# Tuning a helical minibinder against CecR

The starting design is an 88-residue minibinder that lays three helices against CecR, a transcriptional regulator from Enterobacteriaceae. Every structure and binding effect here comes from computation, not experiment.

Target sequence: AQPQPDRAAIRELILRACKNMIKLLTQDDTVNLSKFISREQLSPTAAYHLVHEQVISPLHSHLTRLIAAWTGCDANDTRMILHTHALIGEILAFRLGKETILLRTGWTAFDEEKTELINQGLSQRSL

Starting binder: GEDDDDDDDDDDDDDKIFTKIILKGRLRKLAIKFLILFTANDDNFDEHKPIFIKSFEKLIKKFIKFYKKKSDDDDDDDDDLIEFFEKL

Binder helix 1 runs across the target's Leu50, Gln54 and Val55 toward Asn20, which hydrogen-bonds to the binder's backbone. Helix 2 comes back over the target's Leu24, Leu33 and Phe36 with a row of phenylalanines, and helix 3 rests near the target's Phe36, Arg39 and Thr45. Each design modifies the baseline, meaning the best binder so far, and is judged against it.

## Around the target's Asn20

Honestly, the L37F/F45I design looks like a big step backward in predicted binding. In the baseline, binder Leu37 and Phe45 both lean on target Leu24, with Phe45 also covering Asn20 and Lys23. The variant has no reliable placement. Adding a ring at one position while swapping the other for a β-branched side chain may spoil their shared fit. The baseline stays.

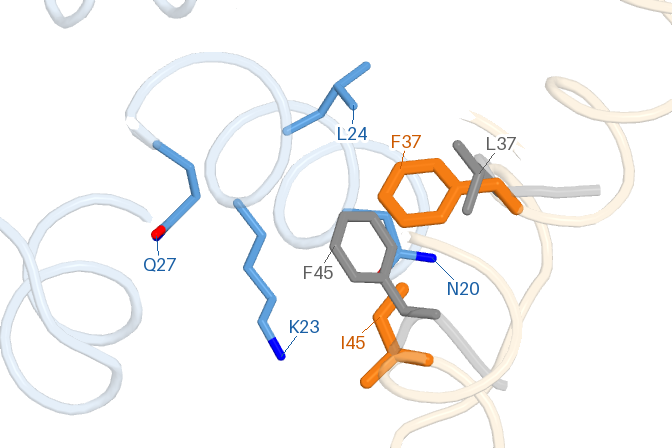
L37F and F45I near target Asn20, Lys23, Leu24 and Gln27, with old side chains gray, new ones orange and target residues blue. These views use one predicted model apiece and draw its polar contacts as dashes; only those that persist from model to model count as bonds in the text.

So here's the deal with T39K/I53L: it is predicted to bind much worse. Binder Thr39 only grazes target Arg16 and Asn20, and Ile53 only grazes Asp29 and Thr30. The variant finds no convincing pose. A lysine near Arg16 could bring charge repulsion, though the pairing leaves that unproven.

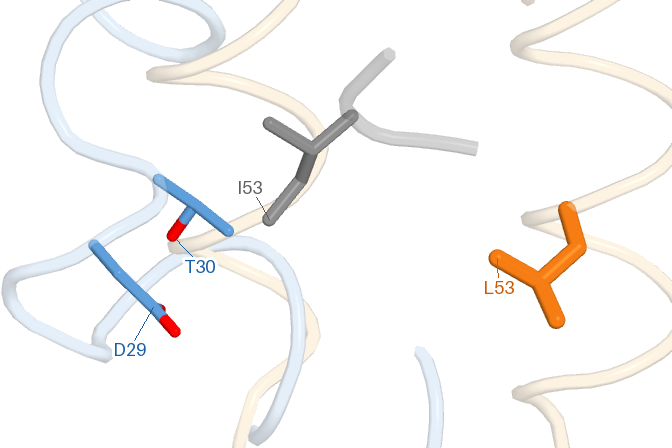
I53L laid onto the earlier pose, beside target Asp29 and Thr30.

With L35N/A40Q, the modelled complex seems more loosely bound. Binder Leu35 sits against target His62, whereas the smaller, polar Asn35 only skims His62 and Leu59. In the loop, Gln40 keeps the backbone hydrogen bond that Ala40 makes to target Asn20. Binder Phe52 and Phe63 also lose target Leu24 and Phe36, respectively, so thinner hydrophobic packing is a plausible cause.

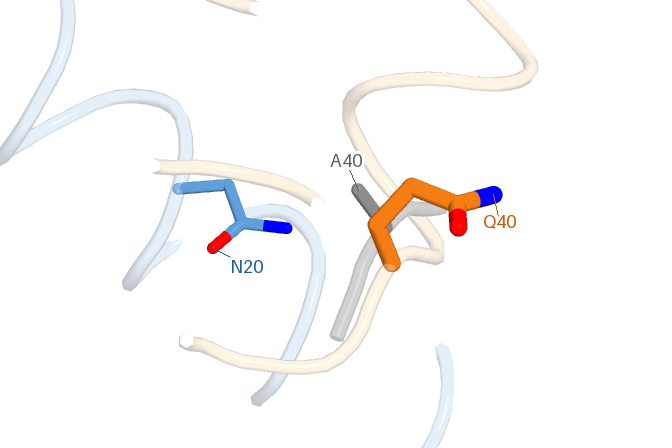
A40Q next to target Asn20.

F38M/I53L appears beneficial to predicted binding. Binder Met38 gives up the phenylalanine's contact with target Leu59 but keeps Met21 and the backbone bond to Asn20, and it reaches Ala17. A flexible chain may suit this spot better than a rigid ring. Leu53 now settles against target Thr30, and binder Phe34 picks up Met21, though Leu35 slips off His62. Both changes enter the baseline. Since I53L is acceptable here, T39K becomes the likelier culprit in the earlier pair.

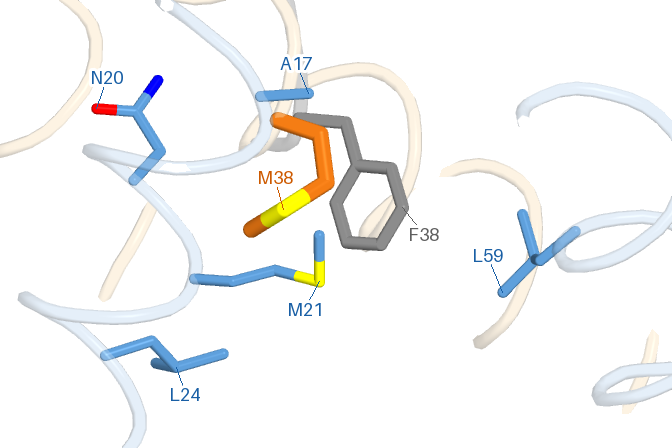
F38M among target Ala17, Asn20, Met21, Leu24 and Leu59.

With L23Y/N41Y/F45D/F52I in place, predicted binding falls sharply, and no dependable pose remains. Binder Phe45 and Phe52 both cover target Leu24 in the baseline, while Leu23 touches Leu50 and Asn41 brushes Arg16. Trading those rings for a charged aspartate and a smaller isoleucine probably strips the hydrophobic cover, but the new tyrosines could contribute too.

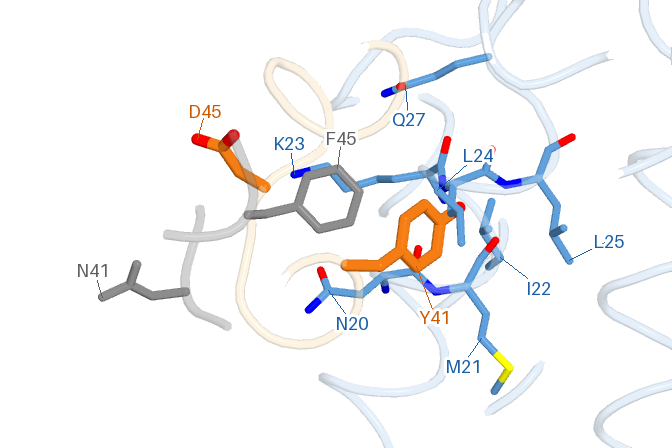
F45D and N41Y laid onto the earlier pose, near target Asn20, Lys23, Leu24 and Gln27.

## Helices 1 and 2, from the target's Leu24 to Leu50

One would expect K24I/F34R to bind far more weakly than the baseline. Binder Lys24 lies along target Leu50 and Gln54, and Phe34 nestles among Met21, Leu24 and Leu59. The variant cannot be placed with confidence. My suspect is Arg34, which would bring a charge into a thoroughly nonpolar patch.

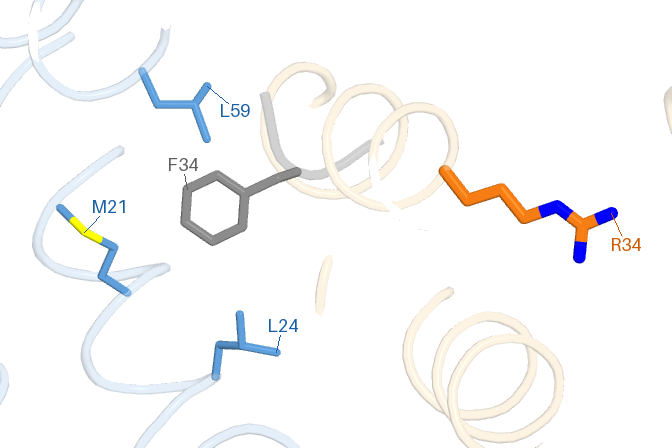
F34R laid onto the earlier pose, among target Met21, Leu24 and Leu59.

Honestly, T39S/F66Y/Y67L/K70V looks like an improvement in the predictions. Binder Phe66 has no consistent target contact, but Tyr66 rests on Ala47 and Leu50. Leu67 surrenders the tyrosine's hydrogen bonds to target Thr45 and the Ala47 backbone, and simply leans on Thr45. Ser39 and Val70 remain as marginal as their predecessors. Elsewhere, binder Leu35 regains target His62, Asp42 pairs with Arg16, and Phe63 reaches Glu40. Better packing may outweigh the lost hydrogen bonds, although no single change can claim the gain. All four carry forward.

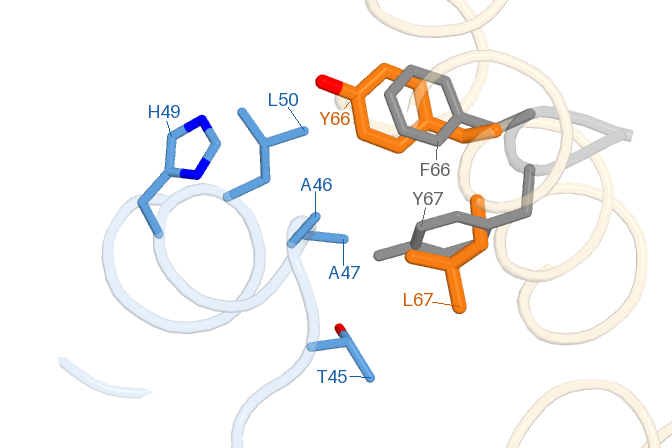
F66Y and Y67L beside target Thr45, Ala46, Ala47 and Leu50.

Here's the deal with K20M/L23Q: its computed binding is much worse. Binder Lys20 and Leu23 both press on target Leu50. Met20 has no lasting contact, polar Gln23 only grazes Leu50, and binder Tyr66 loses that leucine too. Uncovering this hydrophobic side chain probably accounts for part of the drop.

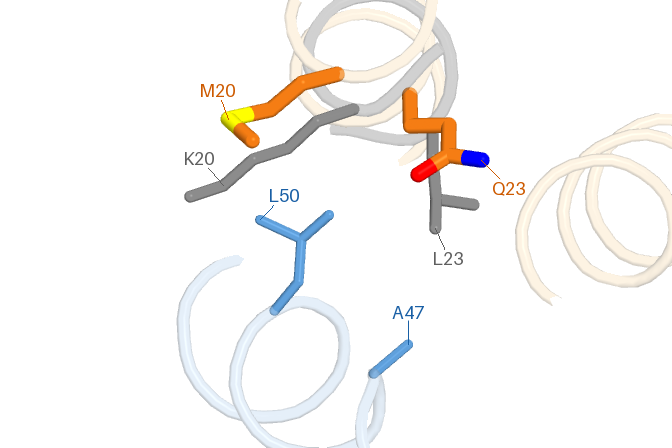
K20M and L23Q near target Ala47 and Leu50.

With F52G/D78S, the complex is predicted to be far more loosely bound, with no trustworthy pose. Binder Asp78 has no steady hold on the target, whereas Phe52 spans Leu24 and Leu33. Glycine removes that whole side chain and tends to destabilize helices, making F52G the more probable cause.

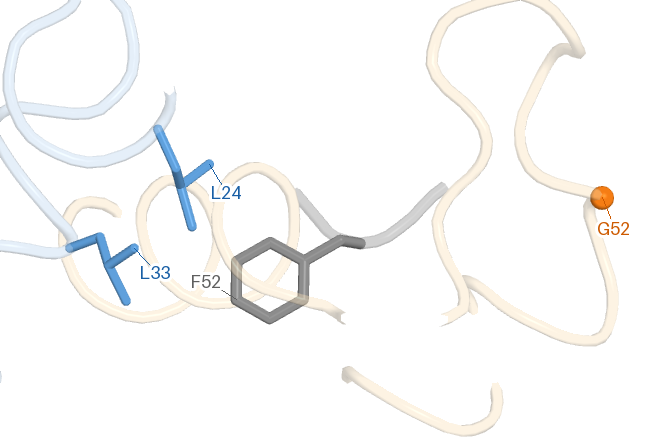
F52G laid onto the earlier pose, facing target Leu24 and Leu33.

L67N/D78Q appears inconsequential for predicted binding. Binder Asn67 keeps the leucine's contact with target Thr45 and adds hydrogen bonds to Thr45 and the backbone of Ala46 and Ala47. Gln78, unlike the aspartate, also reaches Thr45 and bonds to the Ala46 backbone. These exposed groups may just be exchanging water for protein partners, with little net benefit. The baseline is unchanged.

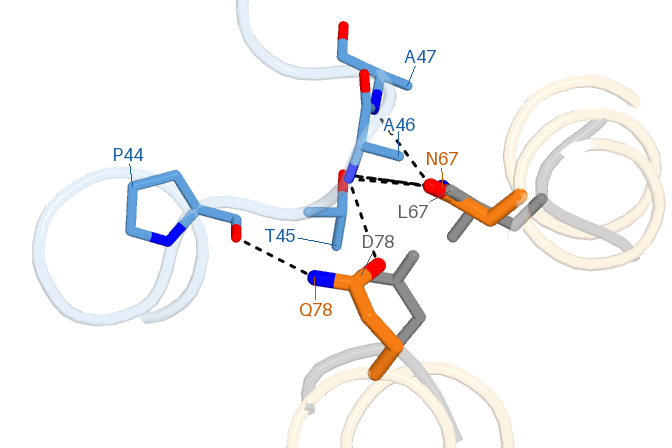
L67N and D78Q along target Pro44, Thr45, Ala46 and Ala47.

With M38L/F63L in place, modelled binding stays level. Binder Leu38 keeps the methionine's contacts with target Ala17 and Met21 and its backbone bond to Asn20, and adds a backbone-to-backbone bond with Ala17. Leu63 retains only target Phe36, where the ring also reaches Glu40, Thr45, Ala47 and Val51. Binder Leu67 spreads onto target Ala46 and Ala47, so gains may offset losses. Neither change is kept.

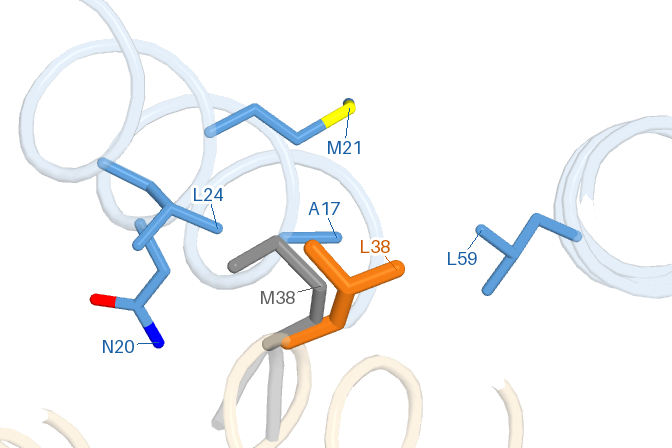
M38L among target Ala17, Asn20, Met21, Leu24 and Leu59.

One would expect F45L/Y66F to bind about as tightly as the baseline. Binder Leu45 still covers target Asn20 and Lys23 but lets go of Leu24, which binder Lys49 now touches. Phe66 sits on target Ala47 and Leu50 just as the tyrosine does. That suggests neither the ring at 45 nor the hydroxyl at 66 is essential. The baseline keeps both anyway.

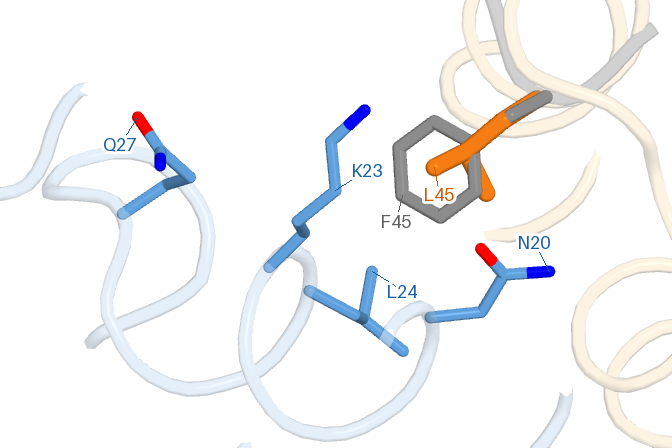
F45L beside target Asn20, Lys23, Leu24 and Gln27.

Honestly, K20I/L67P is a predicted step backward. Binder Ile20 preserves the lysine's contact with target Leu50, but Pro67 loses the leucine's hold on Thr45. Nearby, binder Phe63 comes off target Glu40 and Thr45, and Tyr66 comes off Ala47. Proline lacks the backbone NH that a helix relies on, so it may distort this end of helix 2.

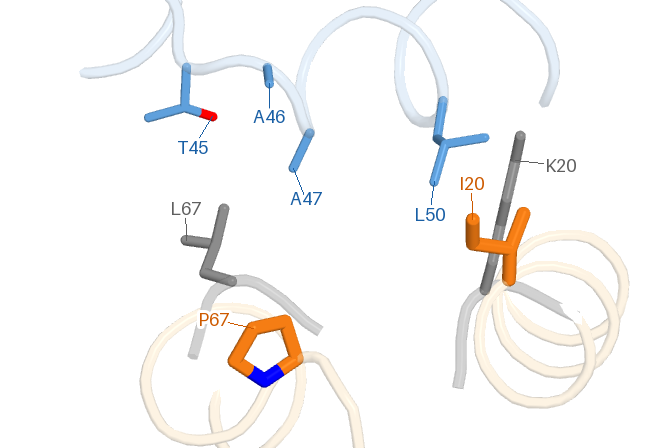
L67P and K20I near target Thr45, Ala46, Ala47 and Leu50.

## The target's Val55 and Phe36 surfaces

So here's the deal with L27Y/A31S/S39F/N41M: it is predicted to bind far worse, and no credible pose emerges. In the baseline, binder Leu27 fits among target Leu50, Val51, Gln54 and Val55, with Ala31 also against Val55. Tyrosine could crowd that site, and serine adds polarity to it. Binder positions 39 and 41, which only brush target Arg16, also gain bulk, so the blame cannot be separated.

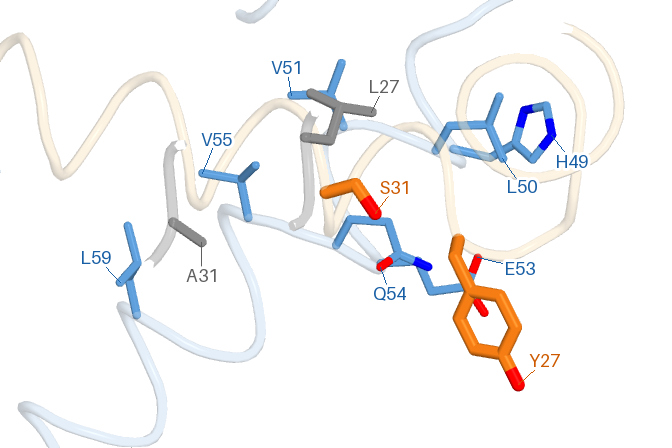
L27Y and A31S laid onto the earlier pose, facing target Leu50, Val51, Gln54 and Val55.

With L23F/L53T/F56N/D80E, the computed complex seems much more loosely bound, and its arrangement is uncertain. Binder Phe56 normally covers target Asn32, Leu33 and Phe36, Leu53 touches Thr30, and Leu23 touches Leu50, while Asp80 has no regular partner. Smaller, polar residues at 53 and 56 probably erode the hydrophobic face of helix 2, though the ring at 23 may also fit poorly.

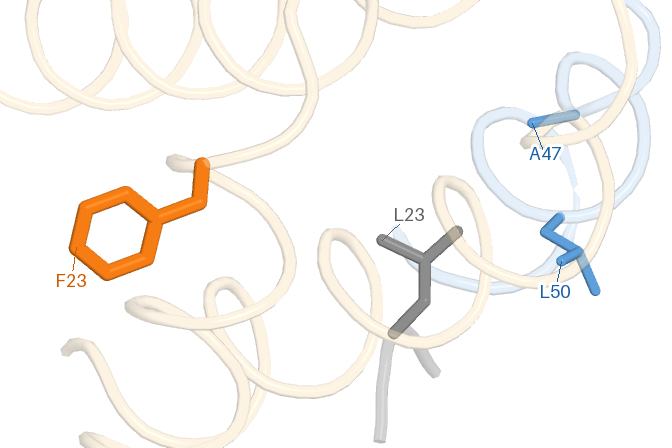
L23F laid onto the earlier pose, near target Ala47 and Leu50.

L81V/F85Y appears beneficial to binding in the model. On helix 3, binder Phe85 touches only target Phe36. Tyr85 keeps that contact, extends over Arg39 and Glu40, and hydrogen-bonds to Glu40, presumably through its hydroxyl. Val81 largely withdraws from the leucine's contacts with target Arg39 and Thr45, and binder Leu88 gains a backbone bond to Asn32. The tyrosine is the appealing explanation, but it is never tested alone. Both changes join the baseline.

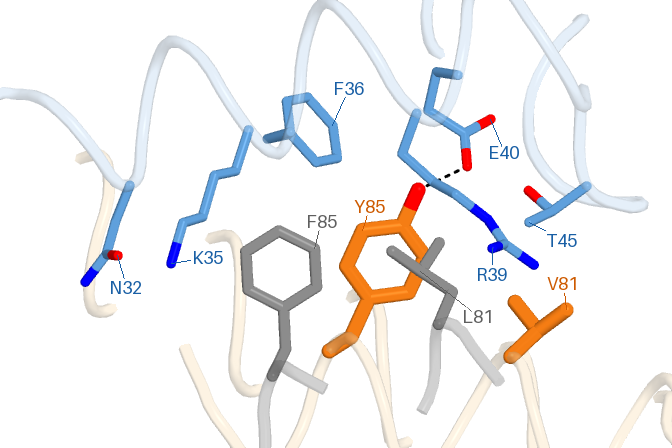
F85Y and L81V near target Phe36, Arg39, Glu40 and Thr45.

With K20L/L37G/Y66N/V81K in place, predicted binding falls steeply and the pose becomes unreliable. Binder Lys20 and Tyr66 both cover target Leu50 in the baseline, Leu37 covers Leu24, and Val81 skims Arg39. Glycine and asparagine remove nonpolar surface, and Lys81 could repel the target's arginine. Any of these might contribute.

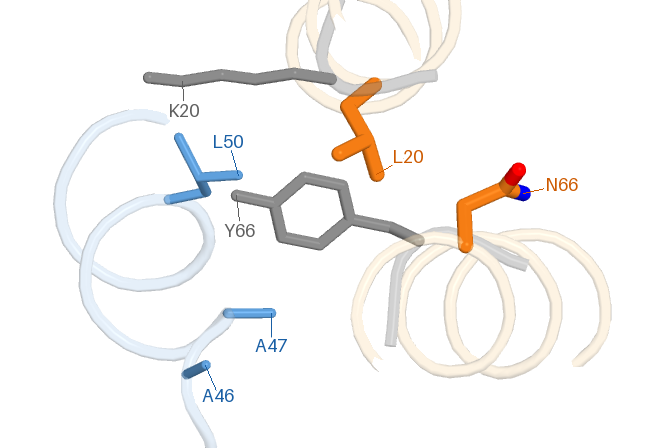
Y66N and K20L laid onto the earlier pose, near target Ala46, Ala47 and Leu50.

One would expect L23Q/A40E to bind more weakly than the baseline. Binder Leu23 now only skims target Ala47 and Leu50, and Gln23 loses even that. Glu40 on the binder keeps the alanine's backbone bond to target Asn20. Despite some new contacts elsewhere, binder Lys20 and Tyr66 both leave target Leu50. This echoes the other L23Q design, suggesting that the leucine helps organize its neighbors.

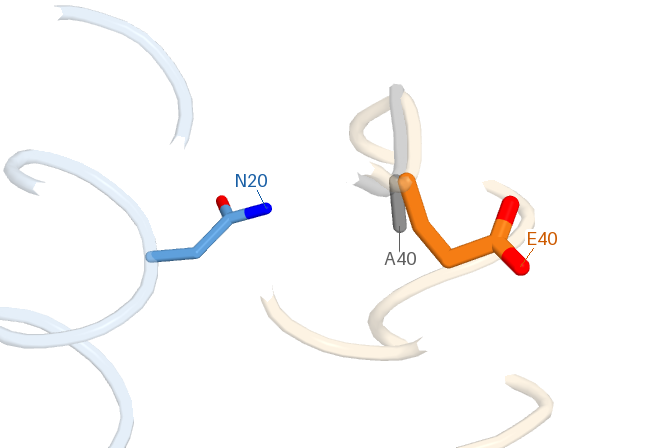
A40E next to target Asn20.

Honestly, M38Y/F56Y/V81L/F84D looks like a large step backward for predicted binding, with no settled pose. Binder Met38 sits against target Ala17 and Met21, and Phe56 against Leu33 and Phe36, so tyrosines could push hydroxyls into nonpolar surroundings. Asp84 removes a ring that lies on target Arg39. V81L merely restores an earlier residue, making it the least likely cause. The baseline stays.

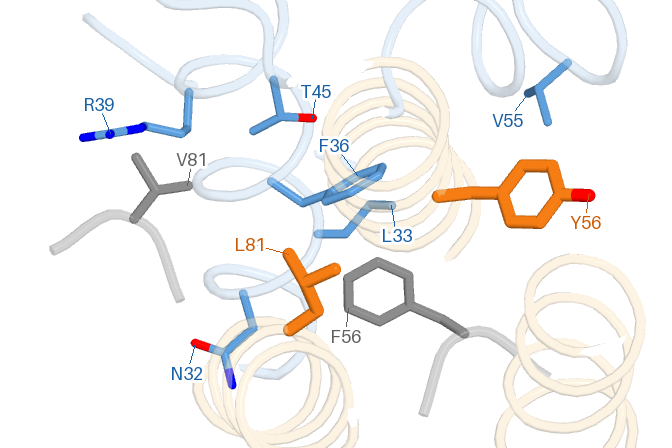
F56Y and V81L laid onto the earlier pose, near target Asn32, Leu33, Phe36, Arg39 and Thr45.

## The whole interface

The best design carries F38M, T39S, I53L, F66Y, Y67L, K70V, L81V and F85Y. It is predicted to bind far better than the starting binder, with a confidently modelled interface.

Final binder: GEDDDDDDDDDDDDDKIFTKIILKGRLRKLAIKFLILMSANDDNFDEHKPIFLKSFEKLIKKFIKYLKKVSDDDDDDDDDVIEFYEKL

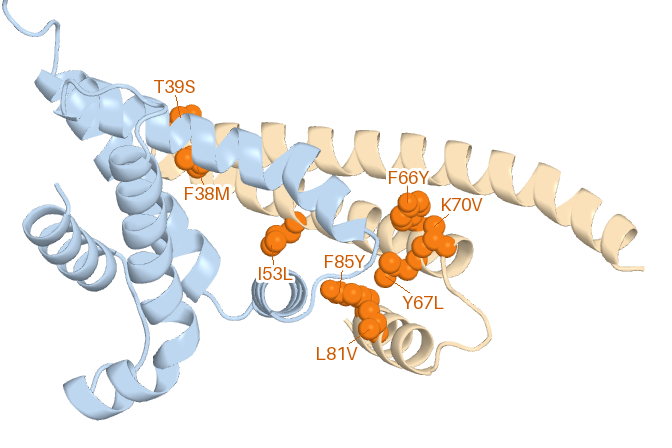
The final complex, with the target pale blue, the binder pale orange and side chains that differ from the start as orange spheres.

## What CecR wants from a binder

The predictions favor continuous hydrophobic cover, though grouped changes make individual assignments tentative. Binder Phe34, Leu37, Phe45 and Phe52 surround target Leu24, while Phe56, Ile60 and Phe63 cover Phe36. Leucine seems tolerable at 45 and 63, and methionine or leucine suits 38. Binder Leu27 and a small Ala31 fit against target Val55. Around target Leu50, the favored set is binder Lys20, Leu23, Lys24 and an aromatic ring at 66.

Polar contacts complete that surface. Target Asn20 bonds to the binder's backbone at 37, 38 and 40. Binder Asp42 pairs with target Arg16, Lys19 and Lys23, and binder Lys49 with Asp29. Binder Tyr85 offers both a ring for target Phe36 and a hydrogen bond for Glu40. Position 67 accepts leucine or asparagine, but extra hydrogen bonds there bring no evident predicted gain.

The predictions also favor keeping binder position 39 small. They argue against charged or small polar replacements for the central phenylalanines, extra bulk at 27, and glycine or proline at the helical contact positions.